The starting design is a nanobody that meets its target, an anti-sigma factor antagonist from Actinomycetota, mainly through CDR2 and CDR3.

Target: MEGPQRRHGDSGDSVGELAEGRAAEIVIDTGIEPTGAPLITVSGELDSSNVASLEAAIASITAERPERLVFDLSGLRFMDSAGISALIGATGKVRDVRLREPSQAVRRVIELTGLTGVLPIGP

Starting nanobody: EVQLQASGGGFVQPGGSLRLSCAASGYTFSSNVIGWFRQAPGKEREFVSAINIGRFRRTYYADSVKGRFTISRDNSKNTVYLQMNSLRAEDTATYYCAPLGYFISLIMSGDDDYWGQGTQVTVSS

Folding the sequences together gives this model.
């Protein structure tokens, strides 16, 4: 049984439903960048089990109706559809939403599909 | 979970018009942004248009359709429309609608089989 710790890729086994995963961990920090715009820093792994923390931070900041909101994604190792939906949701609440340092996969999808107008990347 | 159904496709001559509909089957809005993608045989999927239905009501268009296509919504019917004018042969494709985040997630994961049903638009003389 020399297999790596990511065991049991055997999906036919009922044990695989849950025995080896760890809950996704996320850290959300809020702040103000030097220009005065709100900054949300997201670190770790973002999925449906923890996206509510991000949604709460967005809701709190957008209640003050800022003109700009920056997401620092440099520490974000994984994001699923729940995370993407939360970011897109912010674009309906804030005129200028900006993503900093998204993962290569997220950047590539946005640039290749022509969605840079929806989720702008940059400083 | 909201199911979005694309409809209104058909056969039209170049220069003609069609109006596509994207209707939700429930009362729950699943996202602030509803988008259209299309795919022609042998080609990669292409973003077409999106509409943000939040406080800042914004529309987005791919350069290839700007000025010819108009996206709109009717919140009373929970429906998004794509009006396509001045159609060209290169607009021939299957058109799909869904929340934009759903499309992005599928592209990132490579799970192309989950795009759902689309509606066929064929532009030919």
């Amino acid at each position: 049984m020399e297999g790596p710790q990511r065991r049991h890729g055997d999906s036919g086994d009922s044990v695989g439903e849950l025995a080896e995963g760890r809950a996704a961990e996320i850290v959300i920090d809020t702040g103000i960048e030097p220009t005065g715009a709100p900054l949300i820093t997201v670190s770790g792994e973002l999925d449906s089990s923890n996206v509510a923390s991000l949604e709460a931070a967005i809701a709190s900041i957008t209640a003050e109706r800022p003109e700009r909101l920056v997401f620092d994604l440099s520490g974000l190792r994984f994001m699923d559809s729940a995370g993407i939906s939360a970011l897109i949701g912010a674009t309906g609440k804030v005129r200028d939403v900006r993503l900093r340092e998204p993962s290569q996969a997220v950047r590539r999808v946005i640039e290749l599909t022509g969605l840079t107008g929806v989720l702008p990347i940059g400083p | 979970e909201v199911q979005l159904q694309a409809s209104g496709g058909g056969f039209v001559q170049p220069g003609g018009s069609l109006r596509l509909s994207c209707a939700a089957s429930g009362y729950t809005f699943s996202s602030n942004v509803i988008g259209w993608f299309r795919q022609a045989p042998g080609k990669e999927r292409e973003f077409v248009s999106a509409i943000n239905i939040g406080r800042f009501r914004r529309t987005y268009y791919a350069d290839s359709v700007k000025g010819r296509f108009t996206i709109s919504r009717d919140n009373s019917k929970n429906t998004v429309y794509l009006q396509m004018n001045s159609l060209r042969a290169e607009d021939t494709a299957t058109y799909y609608c869904a929340p934009l985040g759903y499309f992005i997630s599928l592209i990132m994961s490579g799970d192309d089989d989950y795009w759902g049903q689309g509606t066929q638009v064929t532009v030919s003389s």

Nothing was measured in a lab: every structure and every effect comes from computation. Numbering runs sequentially along each chain, with no antibody scheme.

CDR2 lies along the target's loop at T91 to R95, making backbone hydrogen bonds. CDR3 covers a largely hydrophobic patch that includes target I84, I88, V109 and L115, while framework F47 and Y60 touch target L115 to V118. Each step mutates the parent, the best design so far.

## Step 1: F56G+I107V

In CDR2, F56 rests against target K93, V94 and R95; in CDR3, I107 touches target V109 and T113. How would F56G+I107V change predicted engagement?

It weakens engagement, so the parent stays. G56 keeps only a backbone hydrogen bond to target G92, and V107 loses target V109. Both mutations remove nonpolar surface, so either could be responsible.

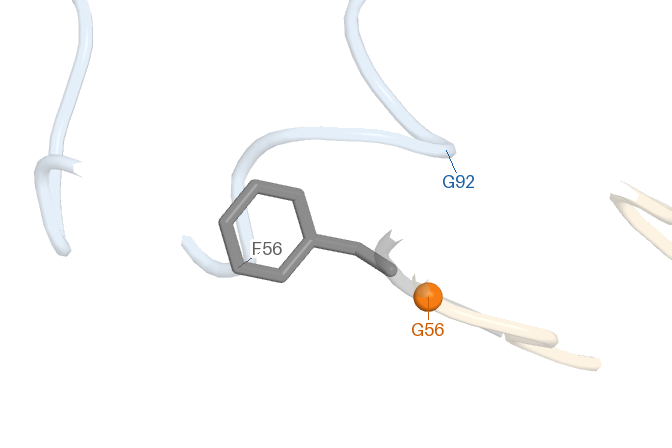
F56G near target G92, with the parent overlaid on the new pose (old side chain gray, new orange, target blue). Only one of the repeated predictions is pictured each time, with dashes for its possible hydrogen bonds; the description keeps to bonds found in a majority of the models.

## Step 2: R55T+F56Y

R55 bonds to target G92 through its backbone and sits near the like-charged target R65. F56 covers target K93 to R95. Is predicted binding enhanced by R55T+F56Y?

No, it is essentially unaltered, and the parent stays. T55 sheds the charge but only grazes G92, while Y56 lies against target G92 to V94. Keeping a ring probably preserves most of the fit.

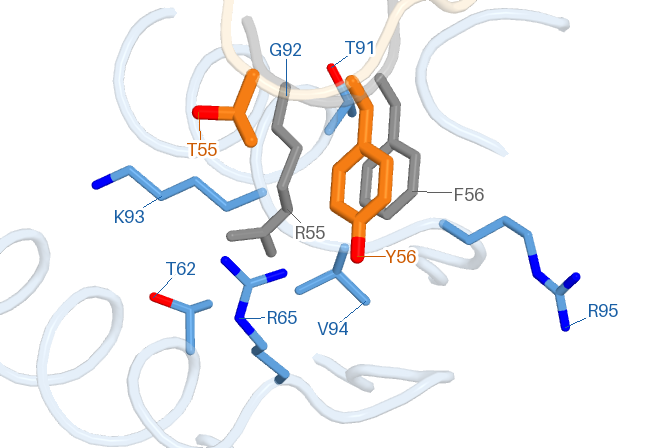
R55T+F56Y beside target R65 and T91 to R95.

## Step 3: S105K+I107Y

In CDR3, S105 touches target S81, and I107 meets target V109 and T113. Any predicted binding penalty from S105K+I107Y?

None; it's a bonus, and this becomes the parent. K105 still touches S81, while Y107 adds target L112. The broad ring plausibly covers that helix better, though lysine may contribute.

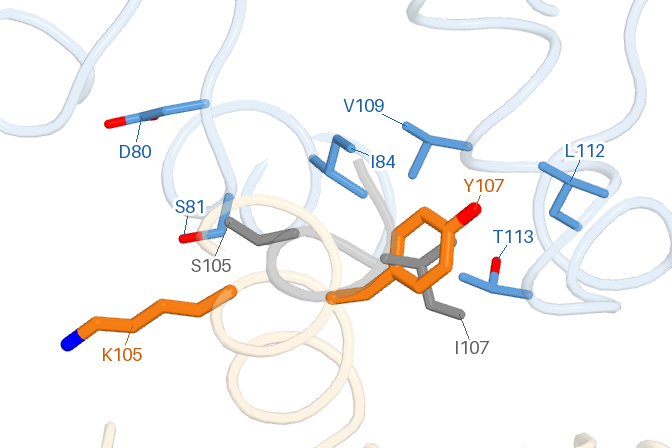
S105K+I107Y with target S81, V109, L112 and T113.

## Step 4: F56H+Y107K

F56 lies against target K93 to R95, and Y107 against target V109, L112 and T113. Is F56H+Y107K predicted to bind less well than the parent?

Yes, far less well, and it is dropped. H56 hydrogen-bonds to the backbone of target G92 and K93 but loses V94 and R95. K107 retains only T113. Polar replacements seem to compensate poorly for two large rings.

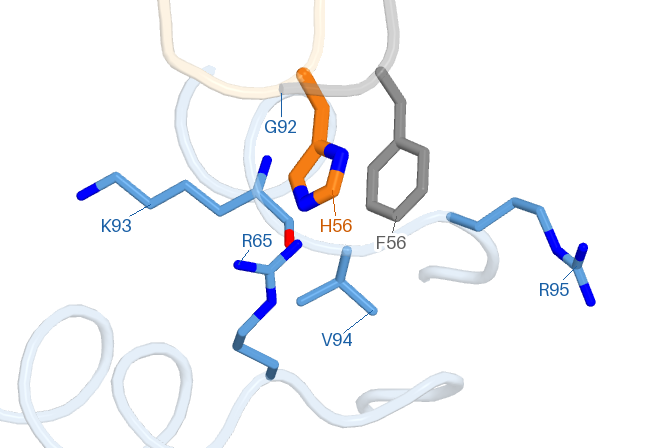
F56H beside target G92 to R95.

## Step 5: N52Y+Y107L

N52, in CDR2, brushes target T91 and G92; Y107 spans target V109, L112 and T113. Imagine the parent with N52Y+Y107L. How would its predicted affinity compare?

It is much lower, so the parent stands. Y52 hydrogen-bonds to T91 and reaches target V118, but L107 hardly meets T113, and binder L100 loses V118. Crowding at 52, the missing ring at 107, or both may be responsible.

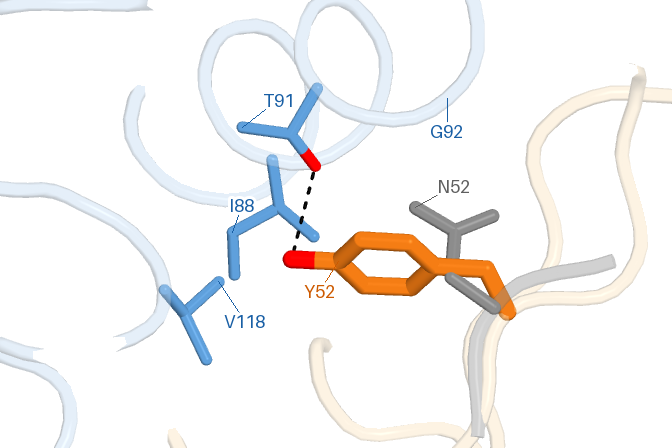
N52Y among target I88, T91, G92 and V118.

## Step 6: K105S+Y107V

K105 touches target S81, and Y107 covers target V109, L112 and T113. What would K105S+Y107V do to modelled engagement?

It weakens engagement and is set aside. S105 skims S81, and V107 holds only T113. Valine is probably too short to span the helix surface.

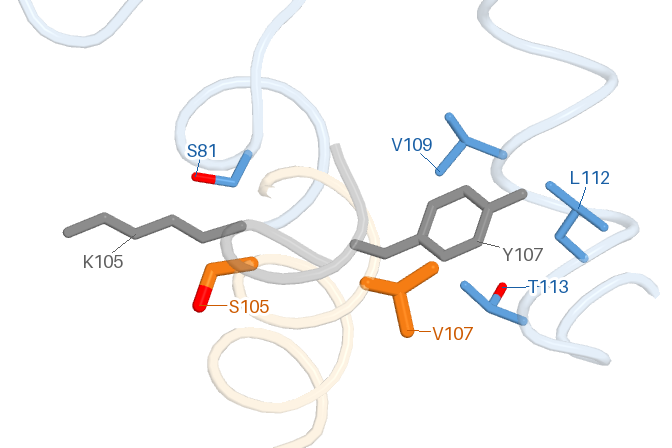
K105S+Y107V with target S81, V109, L112 and T113.

## Step 7: N52A+R58N

N52 lightly touches target T91 and G92, while R58, also in CDR2, hydrogen-bonds to the backbone of target R95. Does N52A+R58N enhance predicted binding?

Yes, greatly, making a new parent. A52 remains a light contact, but N58 bonds to the backbone of target T91, V94 and R95. A short amide that both donates and accepts hydrogen bonds likely suits this loop, although alanine's share cannot be separated.

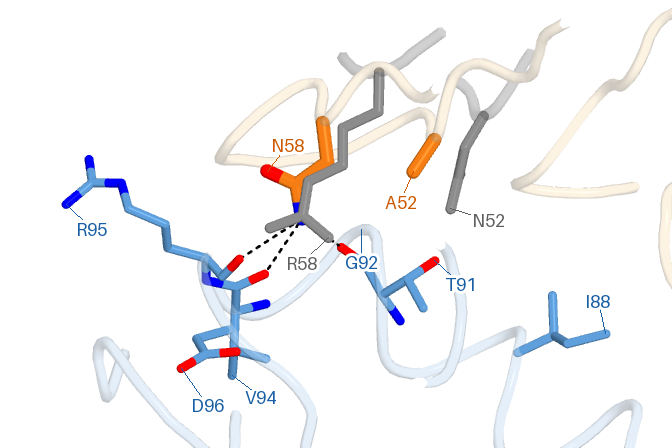
N52A+R58N near target T91, G92, V94 and R95.

## Step 8: I53F+N58I

I53, in CDR2, has no consistent target contact; N58 bonds to the backbone of target T91, V94 and R95. Is there a computed penalty from I53F+N58I?

Yes, a large one, so the parent is kept. F53 finds no steady partner, and I58 only skims the loop. Isoleucine's side chain cannot hydrogen-bond, which probably matters here.

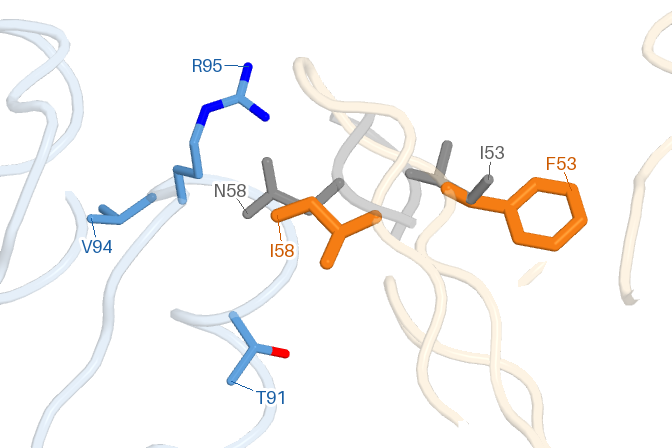
I53F+N58I with target T91, V94 and R95.

## Step 9: N32G+Y107D

N32, in CDR1, bonds to the backbone of target G89. Y107 now rests on target V109 and T113. Is N32G+Y107D expected to bind less well than the parent?

Yes, much less well, and it is discarded. G32 merely grazes target G92, D107 loses steady contact, and binder N58 gives up its bonds to target T91 and V94. A short, charged side chain likely suits the nonpolar patch poorly, and losing N32's bond may add to the cost.

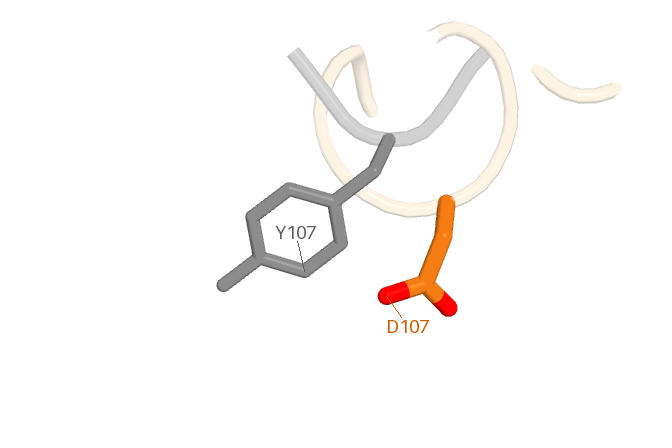
Y107D, with the parent overlaid on the new pose and no target residues drawn.

## Step 10: I53K+G54P

In CDR2, I53 makes no lasting target contact and G54 brushes target G92. How would predicted affinity compare with I53K+G54P?

It is far lower, and the parent stays. The variant cannot be placed reliably, so contacts offer no explanation. Proline may distort a turn that needs glycine's flexibility.

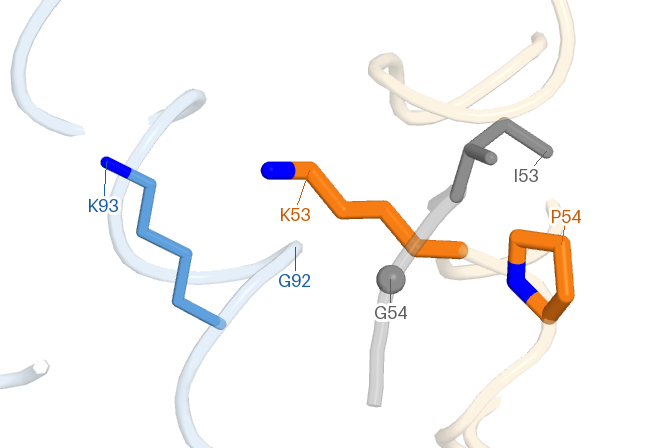
I53K+G54P with target G92 and K93.

## Step 11: R57V+F103Y

R57, in CDR2, has no steady target partner; F103, in CDR3, lies against target T113. How would R57V+F103Y change predicted engagement?

It strengthens engagement, and both mutations carry forward. Y103 hydrogen-bonds to the backbone of T113 and also touches target L115. The added hydroxyl is a plausible cause, though V57, still without steady contact, could act indirectly.

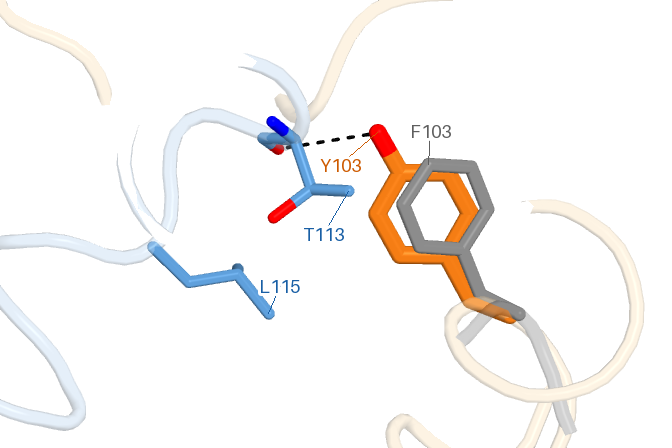
F103Y beside target T113 and L115.

## Step 12: N58R+I104V

N58 bonds to the backbone of target V94 and R95. I104, in CDR3, nestles among target S81, I84, T113 and L115. Is modelled binding enhanced by N58R+I104V?

No, it is diminished, and the parent remains. R58 bonds only to R95, and V104 keeps only I84. Arginine may be too long for the loop, and valine too small for the patch.

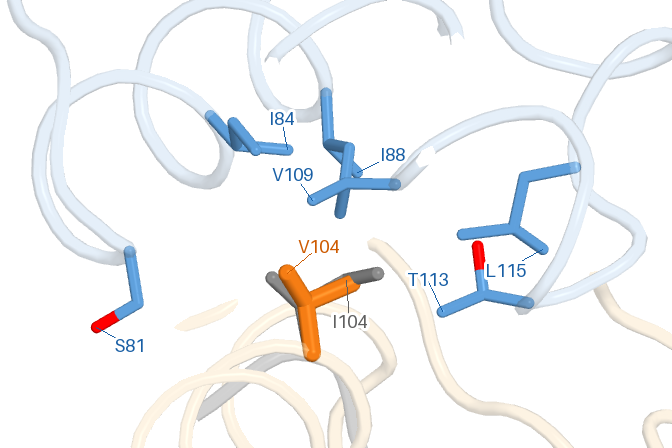
I104V among target S81, I84, T113 and L115.

## Step 13: I104A+M108R

I104 contacts target S81, I84, T113 and L115, and nearby M108 contacts target D80, S81, I84 and V109. Any predicted penalty from I104A+M108R?

Yes, a heavy one, and the variant is dropped. No trustworthy pose emerges, so new contacts are unknown. Shrinking one hydrophobic side chain and charging another probably undermines the cluster around I84.

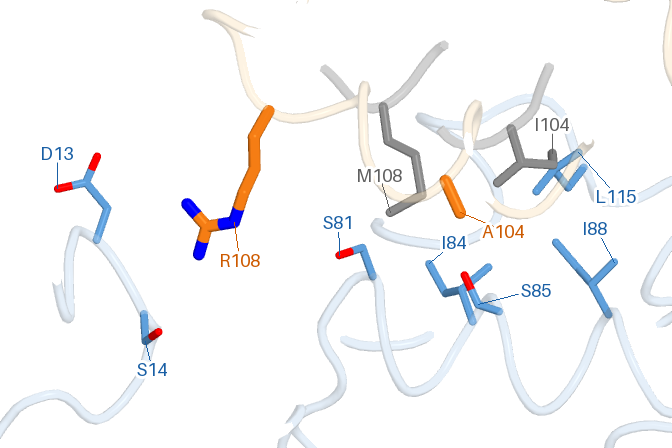
I104A+M108R with target S81, I84, I88 and L115.

## Step 14: Y107M+M108Y

Y107 touches target V109 and T113, and M108 touches target D80, S81, I84 and V109. Is Y107M+M108Y predicted to bind less well than the parent?

Yes, less well, so the parent holds. Y108 keeps those contacts and bonds to the backbone of target M79, but M107 loses V109 and binder I104 loses T113. The extra bond apparently cannot offset those losses.

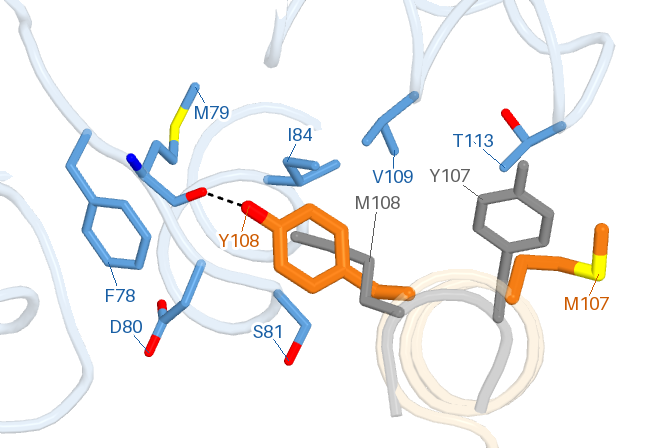
Y107M+M108Y with target M79, I84, V109 and T113.

## Step 15: K105T+Y107F

K105 now only skims target S81, while Y107 meets target V109 and T113. Picture the parent with K105T+Y107F. How would its computed affinity compare?

It is roughly unchanged, and the parent is retained. T105 brushes target S81 and S85, and F107 covers target V109, L112 and T113. This suggests the ring matters more than its hydroxyl or the charge at 105.

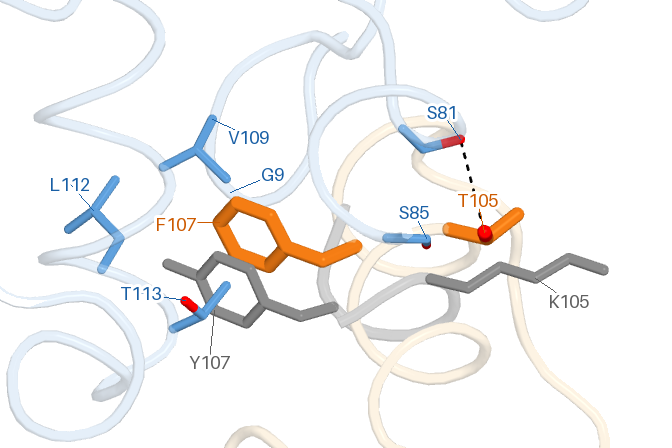
K105T+Y107F with target S81, S85, V109, L112 and T113.

## Step 16: F56E+Y107H

F56 lies against target E67 and G92 to R95, and Y107 against target V109 and T113. What would F56E+Y107H do to predicted engagement?

It weakens engagement and is not kept. E56 forms a salt bridge with target R95, but H107 keeps only T113 and binder N58 loses its bond to R95. The charge pair seems insufficient to replace two large aromatic surfaces.

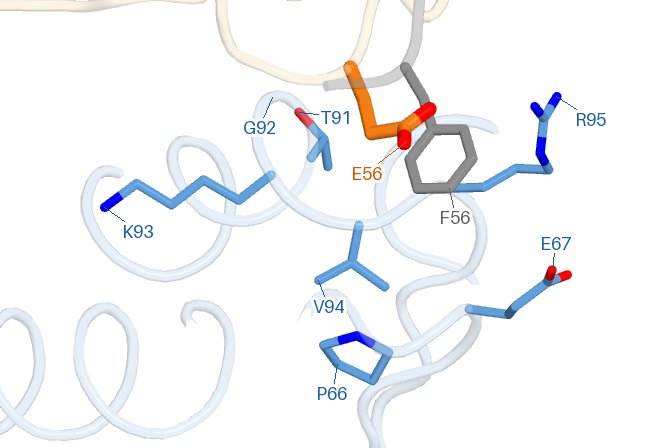
F56E near target E67, K93, V94 and R95.

## Step 17: N58D+Y107I

N58 bonds to the backbone of target V94 and R95; Y107 rests on target V109 and T113. Is predicted binding enhanced by N58D+Y107I?

No, it is greatly diminished, and the parent stays. D58 bonds to the backbone of target G92 instead, and I107 only grazes target L112 and T113. Aspartate cannot donate hydrogen bonds as asparagine does, which may compound the loss of the ring.

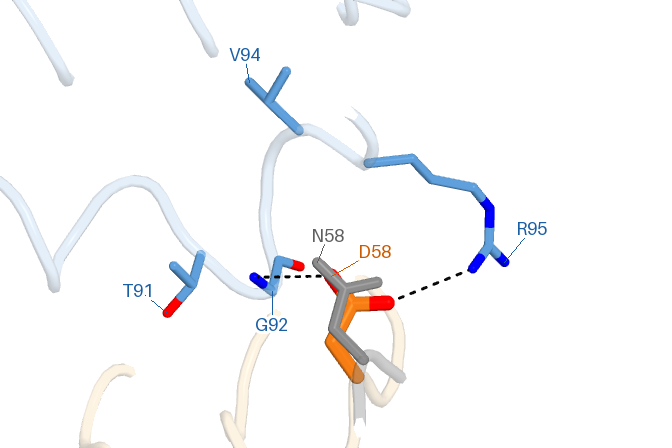
N58D beside target T91, G92, V94 and R95.

## The best design

The best design comes from step 11 and carries N52A+R57V+R58N+F103Y+S105K+I107Y. It is predicted to bind far better than the start, with a confidently modelled interface.

Final nanobody: EVQLQASGGGFVQPGGSLRLSCAASGYTFSSNVIGWFRQAPGKEREFVSAIAIGRFVNTYYADSVKGRFTISRDNSKNTVYLQMNSLRAEDTATYYCAPLGYYIKLYMSGDDDYWGQGTQVTVSS

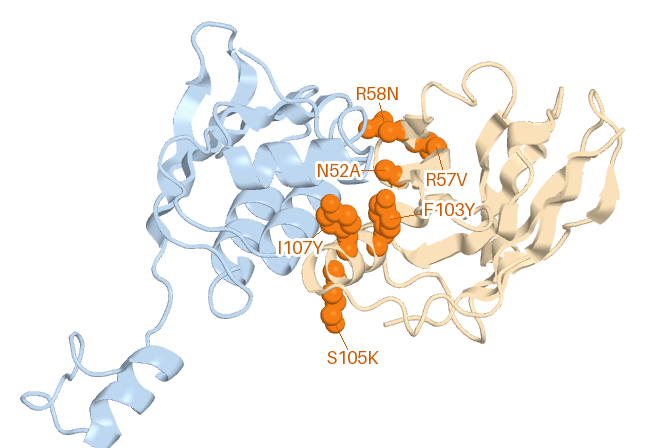
The final complex, with the target pale blue, the binder pale orange and the changed side chains as orange spheres.

## What this target wants

Mutations came in pairs, so preferences at single positions are inferences. Along the target's T91 to R95 loop, the predictions favor phenylalanine or tyrosine at binder position 56, asparagine at 58 for backbone hydrogen bonds, and a small residue at 52.

On the patch around target I84, V109, T113 and L115, they favor isoleucine at binder position 104, methionine at 108, tyrosine at 103, and tyrosine or phenylalanine at 107. Positions 55 and 105 appear more forgiving.

The predictions argue against shrinking or charging the hydrophobic contacts, replacing N58, adding bulk at 52, or pairing lysine at 53 with proline at 54. A new hydrogen bond or salt bridge does not appear to pay for lost aromatic contact.